# Side-chain changes in a nanobody designed against 8-oxo-dGTP diphosphatase

Target, 8-oxo-dGTP diphosphatase: MKVIKVVAAIIHEDHKILIAKRNYGEFDGLFEFPGGKVEPGETGEEAIVREIQEEMHVDIAVERFYTNVQYDYPTFHLDMDCYLCHLEDHHLKLDAHSEVKWIDHDDPSIKWCPADTFVINTLIERGF

Starting nanobody, numbered sequentially along the chain: EVQLVESGGGLVQAGGSLRLSCVASGIIIEKYILAWYRQPPGNERDWVATIYDETINYADSVKGRFTVSRDNAKNTLYLQMNSLEPEDTATYYCWDGGSPIWGQGTLVTVSS

Predicted starting complex, target first:
């Protein structure tokens, strides 16, 4: 099975985290932590800064690695590193997402991409 | 224990129609992300369609020809396949959005 290496940003502010609703593909309409594929020659931190700038047109600062998710989708294996980040500016422009939410708790109205369920569960476990 | 059982496959001529069923037990399908995948002979598995709540996403190759529906009372996911082409020949599988839980699938063969 092909392995896809991706990175995701856990962007936090004022005890809330940013989540984003996808606007394309198999999981169009489901929420995720924003991010994307690592390109050849990039570190994970470089990749997440680039991805957020491409998708949301904002700069982020990476604070630290947070968690890794390993997940088997039917056509590929996902290897996703999640980084704790903060915004350096607040003028979001969404190219890859139809909306964003700042949340301080999970609730049933949030429909998650399958792998991102593990991220939100880890956040809850660790005191989010 | 979650179990997904596919059925309804068979031999059909090009231009024909077929309806596949996926009967689930151990989950309430209304609350899950569900999907159809297919594996053409000698090839890798491909995504076909995904349903969650009222939203259905289709792969470009099947859009307009295939329709996903579900019957919550029967805990069953359906794939209605119209205007079938030889390229639709594959074993079809359903998926419940969890760790790999594959049934035996149901074979669809589309002849010219």

All structures and binding effects here are model predictions, and experiments might show something different.

## G97L

In the binder's CDR3, G97 formed a backbone hydrogen bond with target Y71. Replacing it with leucine was predicted to impair binding. The mutant could not be placed reliably on the target, perhaps because a bulky side chain did not fit where the backbone approached so closely. The starting design remained the baseline.

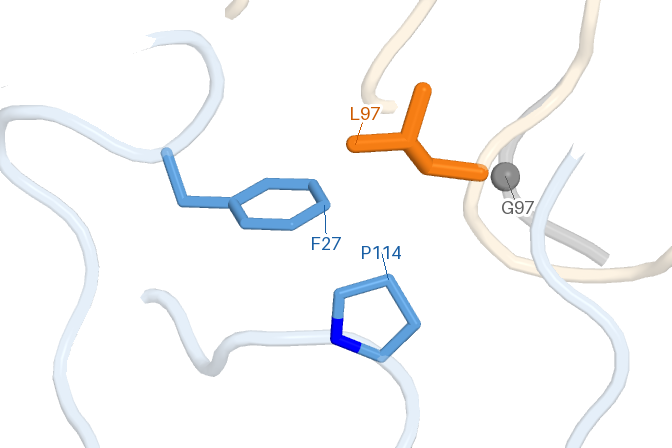
G97L beside target F27 and P114, with the old side chain in gray, the new one in orange and target residues in blue. Here and below, any dashes link polar atoms that lie close in one sampled model; the description keeps to bonds found in a majority of the models.

## A35Q and Y52M

Binder A35, in CDR1, grazed target E26, while Y52, in CDR2, lay against target G29 and L30 and hydrogen-bonded to the backbone of D28 and G29. With both changed, predicted affinity fell, and the pair was dropped. The binding geometry became uncertain. Methionine cannot replace tyrosine's hydroxyl and glutamine needs more room than alanine, so either could have been responsible.

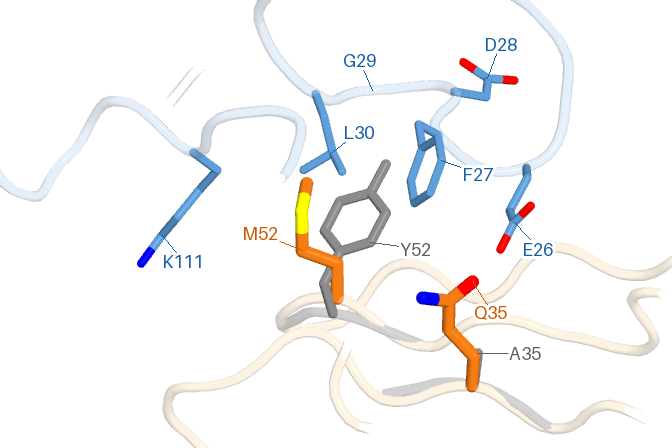
A35Q and Y52M, overlaid on the earlier pose, near target E26, D28, G29 and L30.

## G98F

G98, in the binder's CDR3, made only slight contact with target Y71 and D72. Phenylalanine left predicted binding essentially unchanged, and the baseline stood. The ring merely brushed target Y71, P114 and T117, probably burying too little surface to matter. Elsewhere, binder W95 gained contact with target Y71, while binder P100 lost its contact with D72.

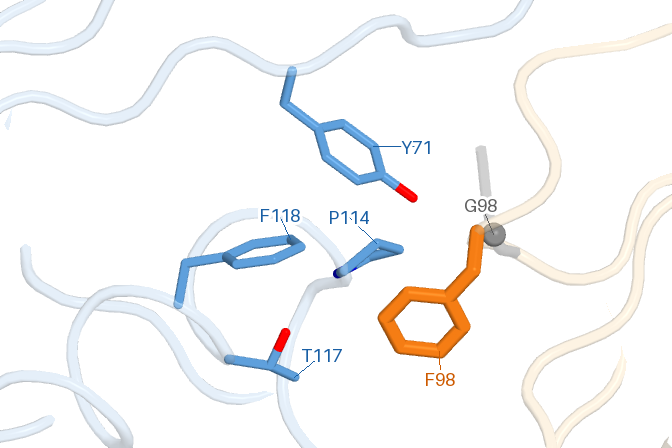
G98F with target Y71, P114, T117 and F118.

## N57S

The binder's CDR2 residue N57 hydrogen-bonded to the backbone of target E26 and D28. The serine mutant was predicted to bind worse and was set aside. No dependable model of its complex emerged. An asparagine amide can both donate and accept hydrogen bonds, and serine's shorter side chain probably could not bridge the same backbone groups.

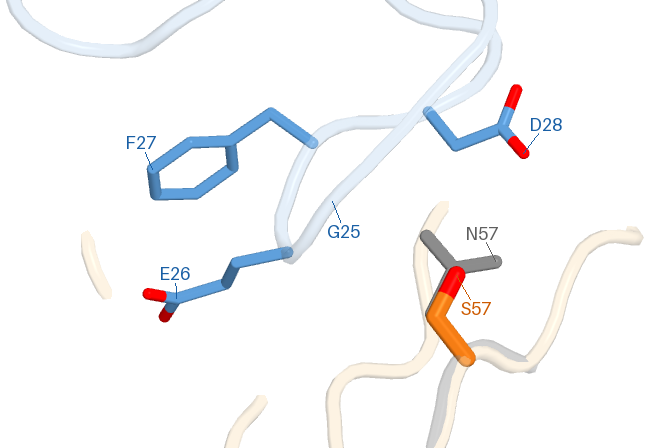
N57S, overlaid on the earlier pose, beside target G25, E26, F27 and D28.

## I33S

In CDR1, binder I33 rested against target L30 and P114. A change to serine was expected to reduce affinity, so isoleucine stayed. The mutant's position on the target was uncertain, but a small polar residue would plausibly leave these nonpolar side chains poorly covered.

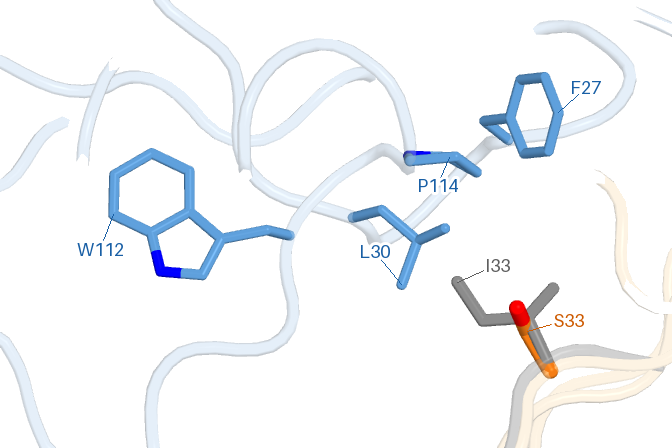
I33S, overlaid on the earlier pose, with target F27, L30, W112 and P114.

## I33H

Histidine was next substituted for the same binder isoleucine, the neighbor of target L30 and P114. Predicted binding was reduced, and the baseline was retained. Again the complex could not be modelled with confidence. Histidine has more bulk than serine, so the two results suggested that the site needed nonpolar character or an aliphatic shape as well as volume.

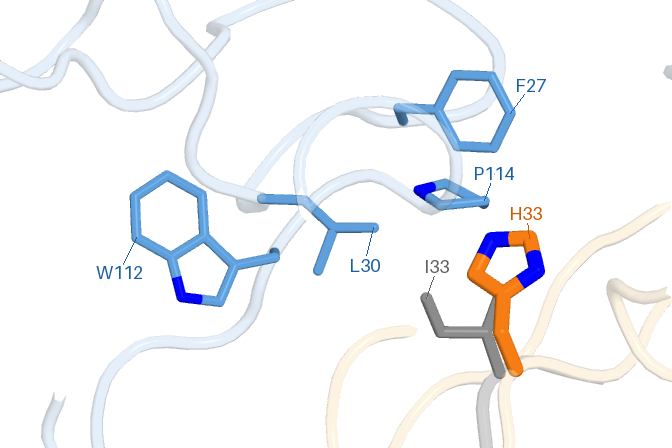
I33H with target F27, L30, W112 and P114.

## T50K and P100H

Binder T50, in CDR2, lightly touched target E26, and P100, in CDR3, sat against target D72. Together, these changes were predicted to impair binding and were discarded. The mutant had no well-defined placement. Although lysine might seem a natural partner for E26, it may have been too long for the space; its effect could not be separated from the histidine's.

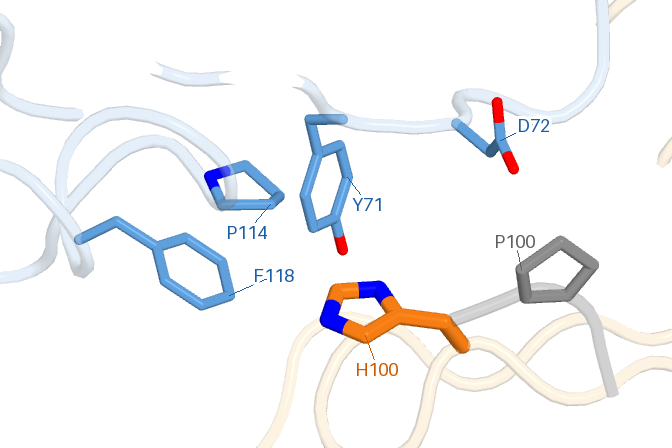
P100H, from the double mutant overlaid on the earlier pose, near target Y71, D72, P114 and F118.

## P100Q

Here binder P100, with its contact to target D72, was changed alone. Predicted affinity rose sharply, and the mutant became the baseline. Q100 lay against target Y71 and hydrogen-bonded to the backbone of D72. Other binder residues also engaged: R45 bonded to the backbone of target P74, T50 bonded to E26, and W95 met Y71. Removing proline's backbone constraint may have let CDR3 settle and the wider interface close.

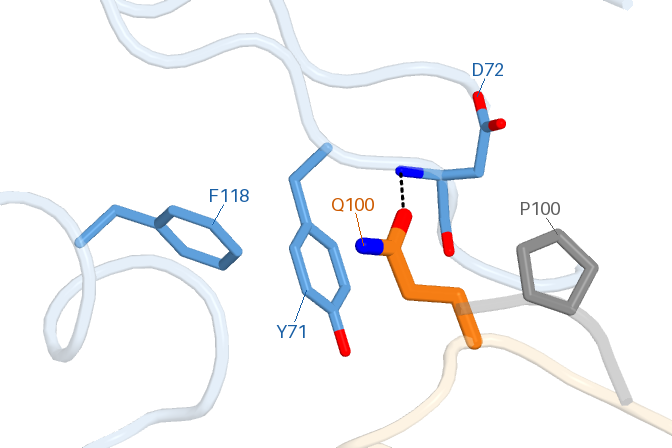
P100Q with target Y71, D72 and F118.

## N57Y

In the new baseline, binder N57 touched target E26 and still bonded to the backbone of E26 and D28. Tyrosine was predicted to impair binding severely and was not kept. The model gave no trustworthy arrangement for this complex. With both serine and tyrosine faring poorly, the target loop seemed to suit the particular length and bonding geometry of asparagine.

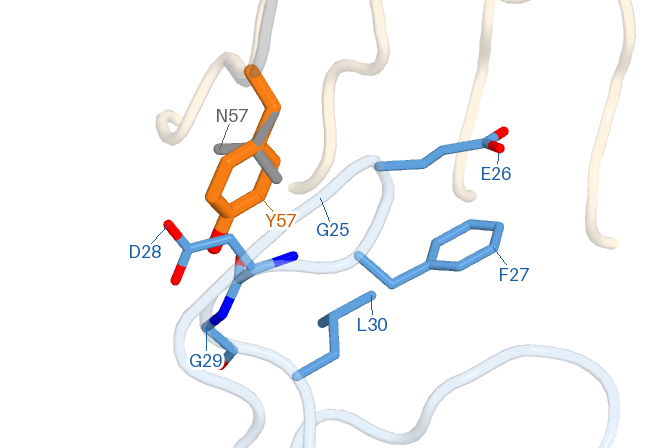
N57Y, overlaid on the earlier pose, beside the target loop from G25 to L30.

## T55I

Binder T55, in CDR2, had no consistent contact with the target. Isoleucine was expected to enhance affinity and joined P100Q in the baseline. It only skimmed target D28, G29, L30 and K111, but binder I33 gained contact with target F27, and binder Y52 with K111. Meanwhile, T50 lost its bond to target E26, and Y52 lost its D28 bond and its close fit against G29. Extra nonpolar surface near L30 may have helped, though these mixed shifts offered no clear explanation.

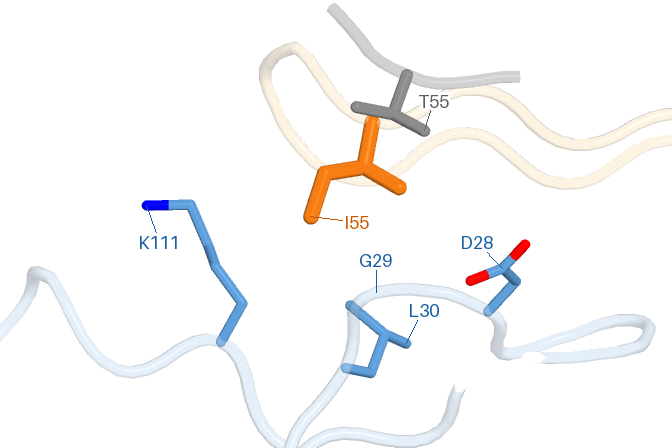
T55I with target D28, G29, L30 and K111.

## Y52P and G98R

Binder Y52 now lay against target L30 and K111, while G98 grazed target Y71. This double mutant was predicted to bind much worse, leaving the baseline in place. P52 reached L30 but not K111, R98 still only grazed Y71, and binder I33 lost target F27. Since position 98 had tolerated phenylalanine, the small, rigid proline was the likelier cause, although arginine was not tested alone.

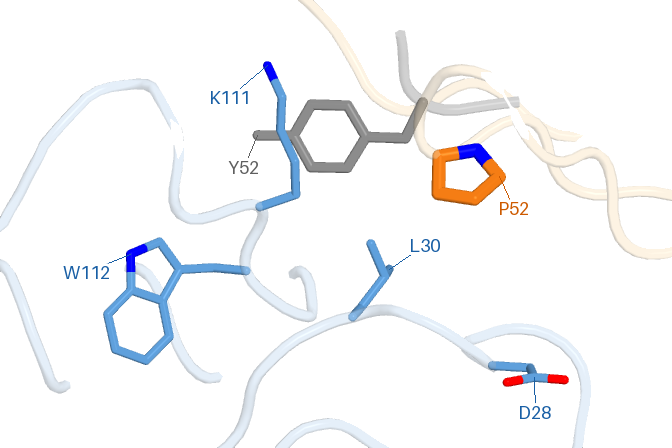
Y52P, from the double mutant, with target D28, L30, K111 and W112.

## G98Q

Binder G98, still at the fringe of target Y71, was changed to glutamine. Predicted affinity held about level, and glycine was retained. Q98 made the same faint contact. The indifference to both an aromatic and a polar replacement suggested that this side chain lay largely outside the interface.

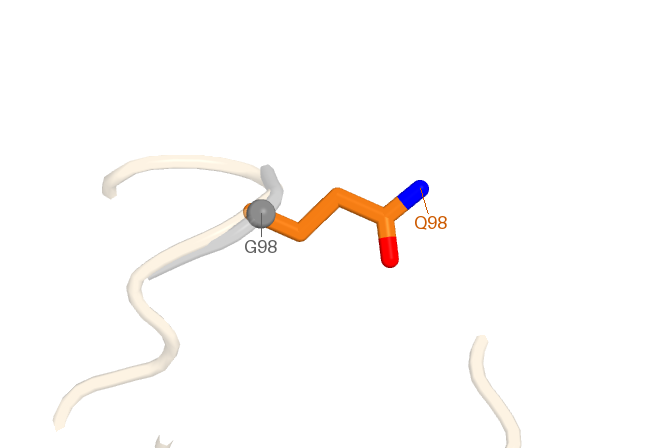
G98Q, with no target residue near enough to be drawn.

## Y52S and N57R

These changes replaced binder Y52, against target L30 and K111, and N57, which touched target E26 and D28 and bonded to the backbone of both. Predicted affinity fell steeply, and neither was adopted. S52 kept only L30, which binder I55 also contacted. R57 retained its D28 interactions and added a salt bridge there, but lost E26. The new charge pair apparently could not offset the losses, whose individual costs remained unknown.

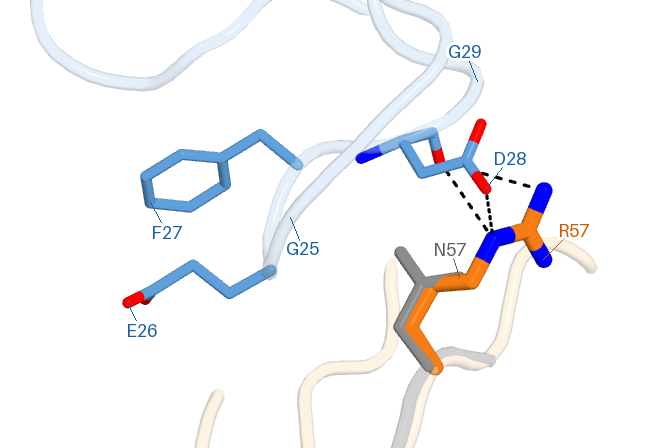
N57R, from the double mutant, with target E26, F27 and D28.

## G97A and Q100A

Binder G97 made its backbone bond to target Y71, while Q100 lay against Y71 and bonded to the backbone of D72. The double alanine mutant was predicted to bind better and became the baseline. A97 preserved the bond and added contact with target P114; A100 kept Y71 but gave up the D72 bond. Binder Y32 gained a bond to the backbone of target W112, I33 regained L30, and T50 bonded to E26 again.

Neither change could be credited alone. A methyl group may have fitted at position 97 where leucine had not, and the earlier benefit at position 100 may have owed more to losing proline than to gaining an amide.

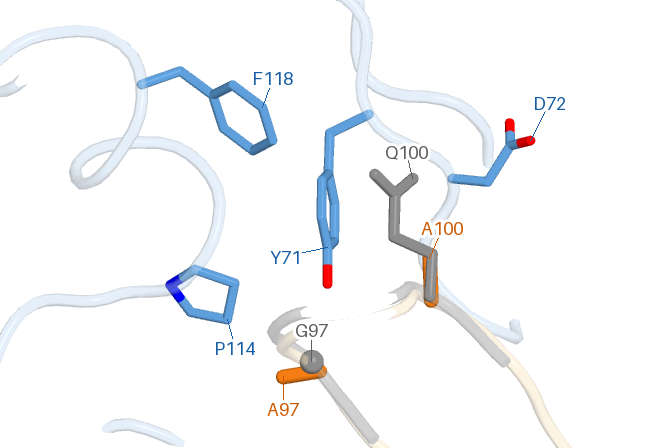
G97A and Q100A with target Y71, D72, P114 and F118.

## L34M and Y52Q

Binder L34, in CDR1, made no lasting target contact, whereas Y52 spanned target L30 and K111. Predicted binding was greatly reduced by the two changes, and both were rejected. M34 remained out of contact, and Q52 kept only K111. Binder I33 and T50 gained target C113 and F27, respectively, but Y32 lost its W112 bond and W47 lost target G25. Losing the aromatic ring was a plausible cause, though methionine could have altered the binder's core.

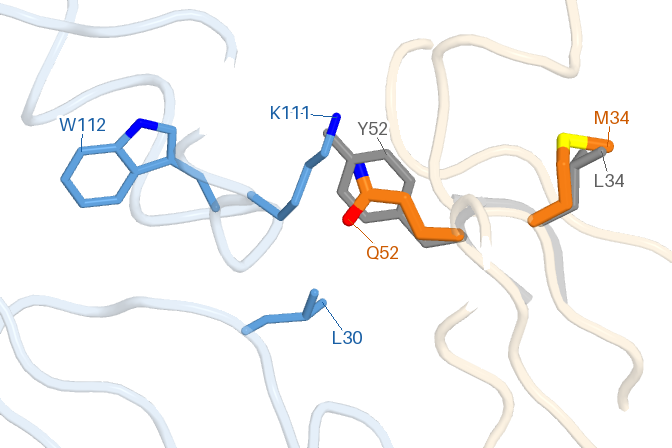
L34M and Y52Q, shown with target L30, K111 and W112.

## Y52L

Leucine alone replaced binder Y52 beside target L30 and K111. Predicted affinity fell, so tyrosine stayed. L52 touched both partners, yet binder Y32 lost its bond to target W112 and I33 lost target F27. Nonpolar contact was apparently insufficient: tyrosine's broad ring may have fitted the surface better and helped position nearby CDR1.

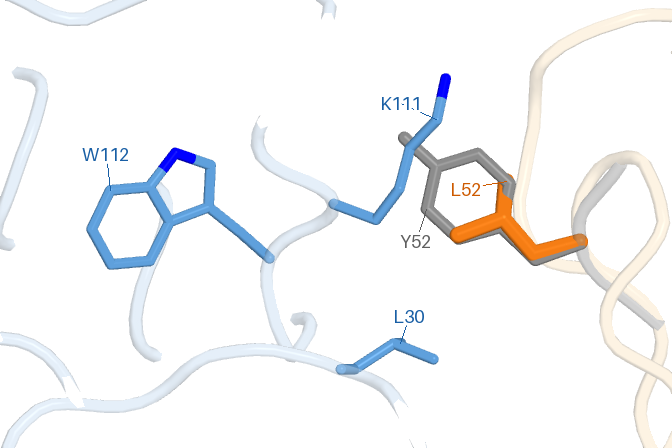
Y52L with target L30, K111 and W112.

## I33K

By now, binder I33 nestled among target F27, L30 and P114. Lysine was expected to reduce affinity substantially and was not carried forward. K33 kept P114 and bonded to the backbone of target W112, but abandoned F27 and L30. Binder Y32 lost its W112 bond, and T50 its hold on target E26. As with serine and histidine, a polar group seemed poorly suited to this hydrophobic patch.

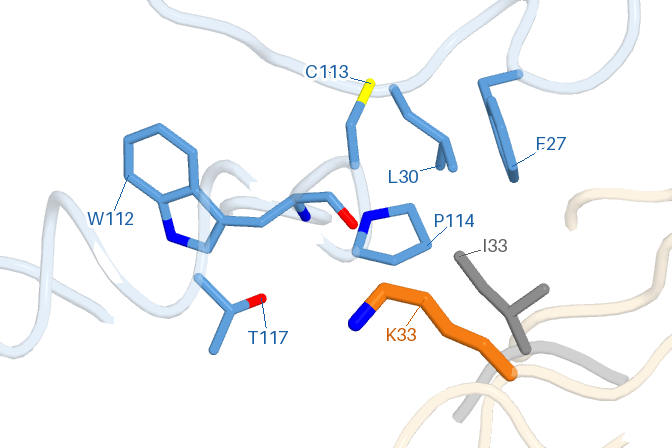
I33K with target F27, L30, W112 and P114.

## Y32N

In CDR1, binder Y32 hydrogen-bonded to the backbone of target W112 and C113 and leaned against P114 and T117. With asparagine, predicted binding was about the same, and the baseline was kept. N32 made no sustained target contact, and binder I33 lost target F27. The contacts did not explain why these losses cost so little.

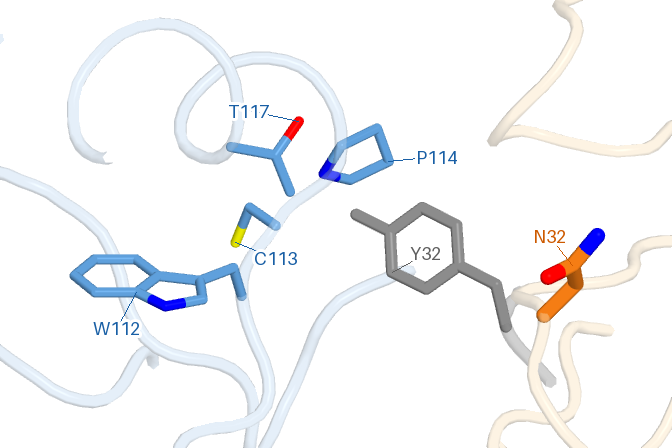
Y32N with target W112, C113, P114 and T117.

## The final design and the target's preferences

The best design carried T55I, G97A and an alanine at position 100, reached through P100Q. It was predicted to bind far better than the starting nanobody, with a confidently modelled interface.

Final sequence: EVQLVESGGGLVQAGGSLRLSCVASGIIIEKYILAWYRQPPGNERDWVATIYDEIINYADSVKGRFTVSRDNAKNTLYLQMNSLEPEDTATYYCWDAGSAIWGQGTLVTVSS

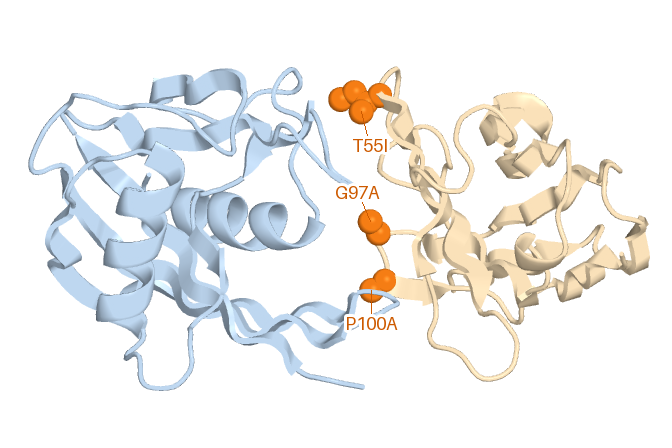
The final complex, with the target in pale blue, the binder in pale orange and side chains that differ from the start as orange spheres.

The predictions favored nonpolar cover for the target patch formed by F27, L30 and P114. Isoleucine suited binder position 33, tyrosine at 52 spanned target L30 and K111, and isoleucine at 55 added contact with L30. Along the target backbone at E26 and D28, they favored the compact amide of binder N57. Near target Y71, the preferred CDR3 combined alanine at 97, preserving the backbone hydrogen bond, with alanine at 100, where glutamine had also outperformed proline.

Other contacts supported the modelled interface but were not tested individually. Binder Y37, W47 and T50 hydrogen-bonded to target E26, binder D53 formed a salt bridge with target K111, and binder R45 bonded to the backbone of target P74. Binder W95 lay against target Y71, Y73 and P74.

The predictions argued against polar or charged residues at binder position 33, replacing the ring at 52, shortening or enlarging the side chain at 57, a bulky residue at 97, and proline at 100. Positions 32 and 98 tolerated the single changes tried and offered no predicted gain.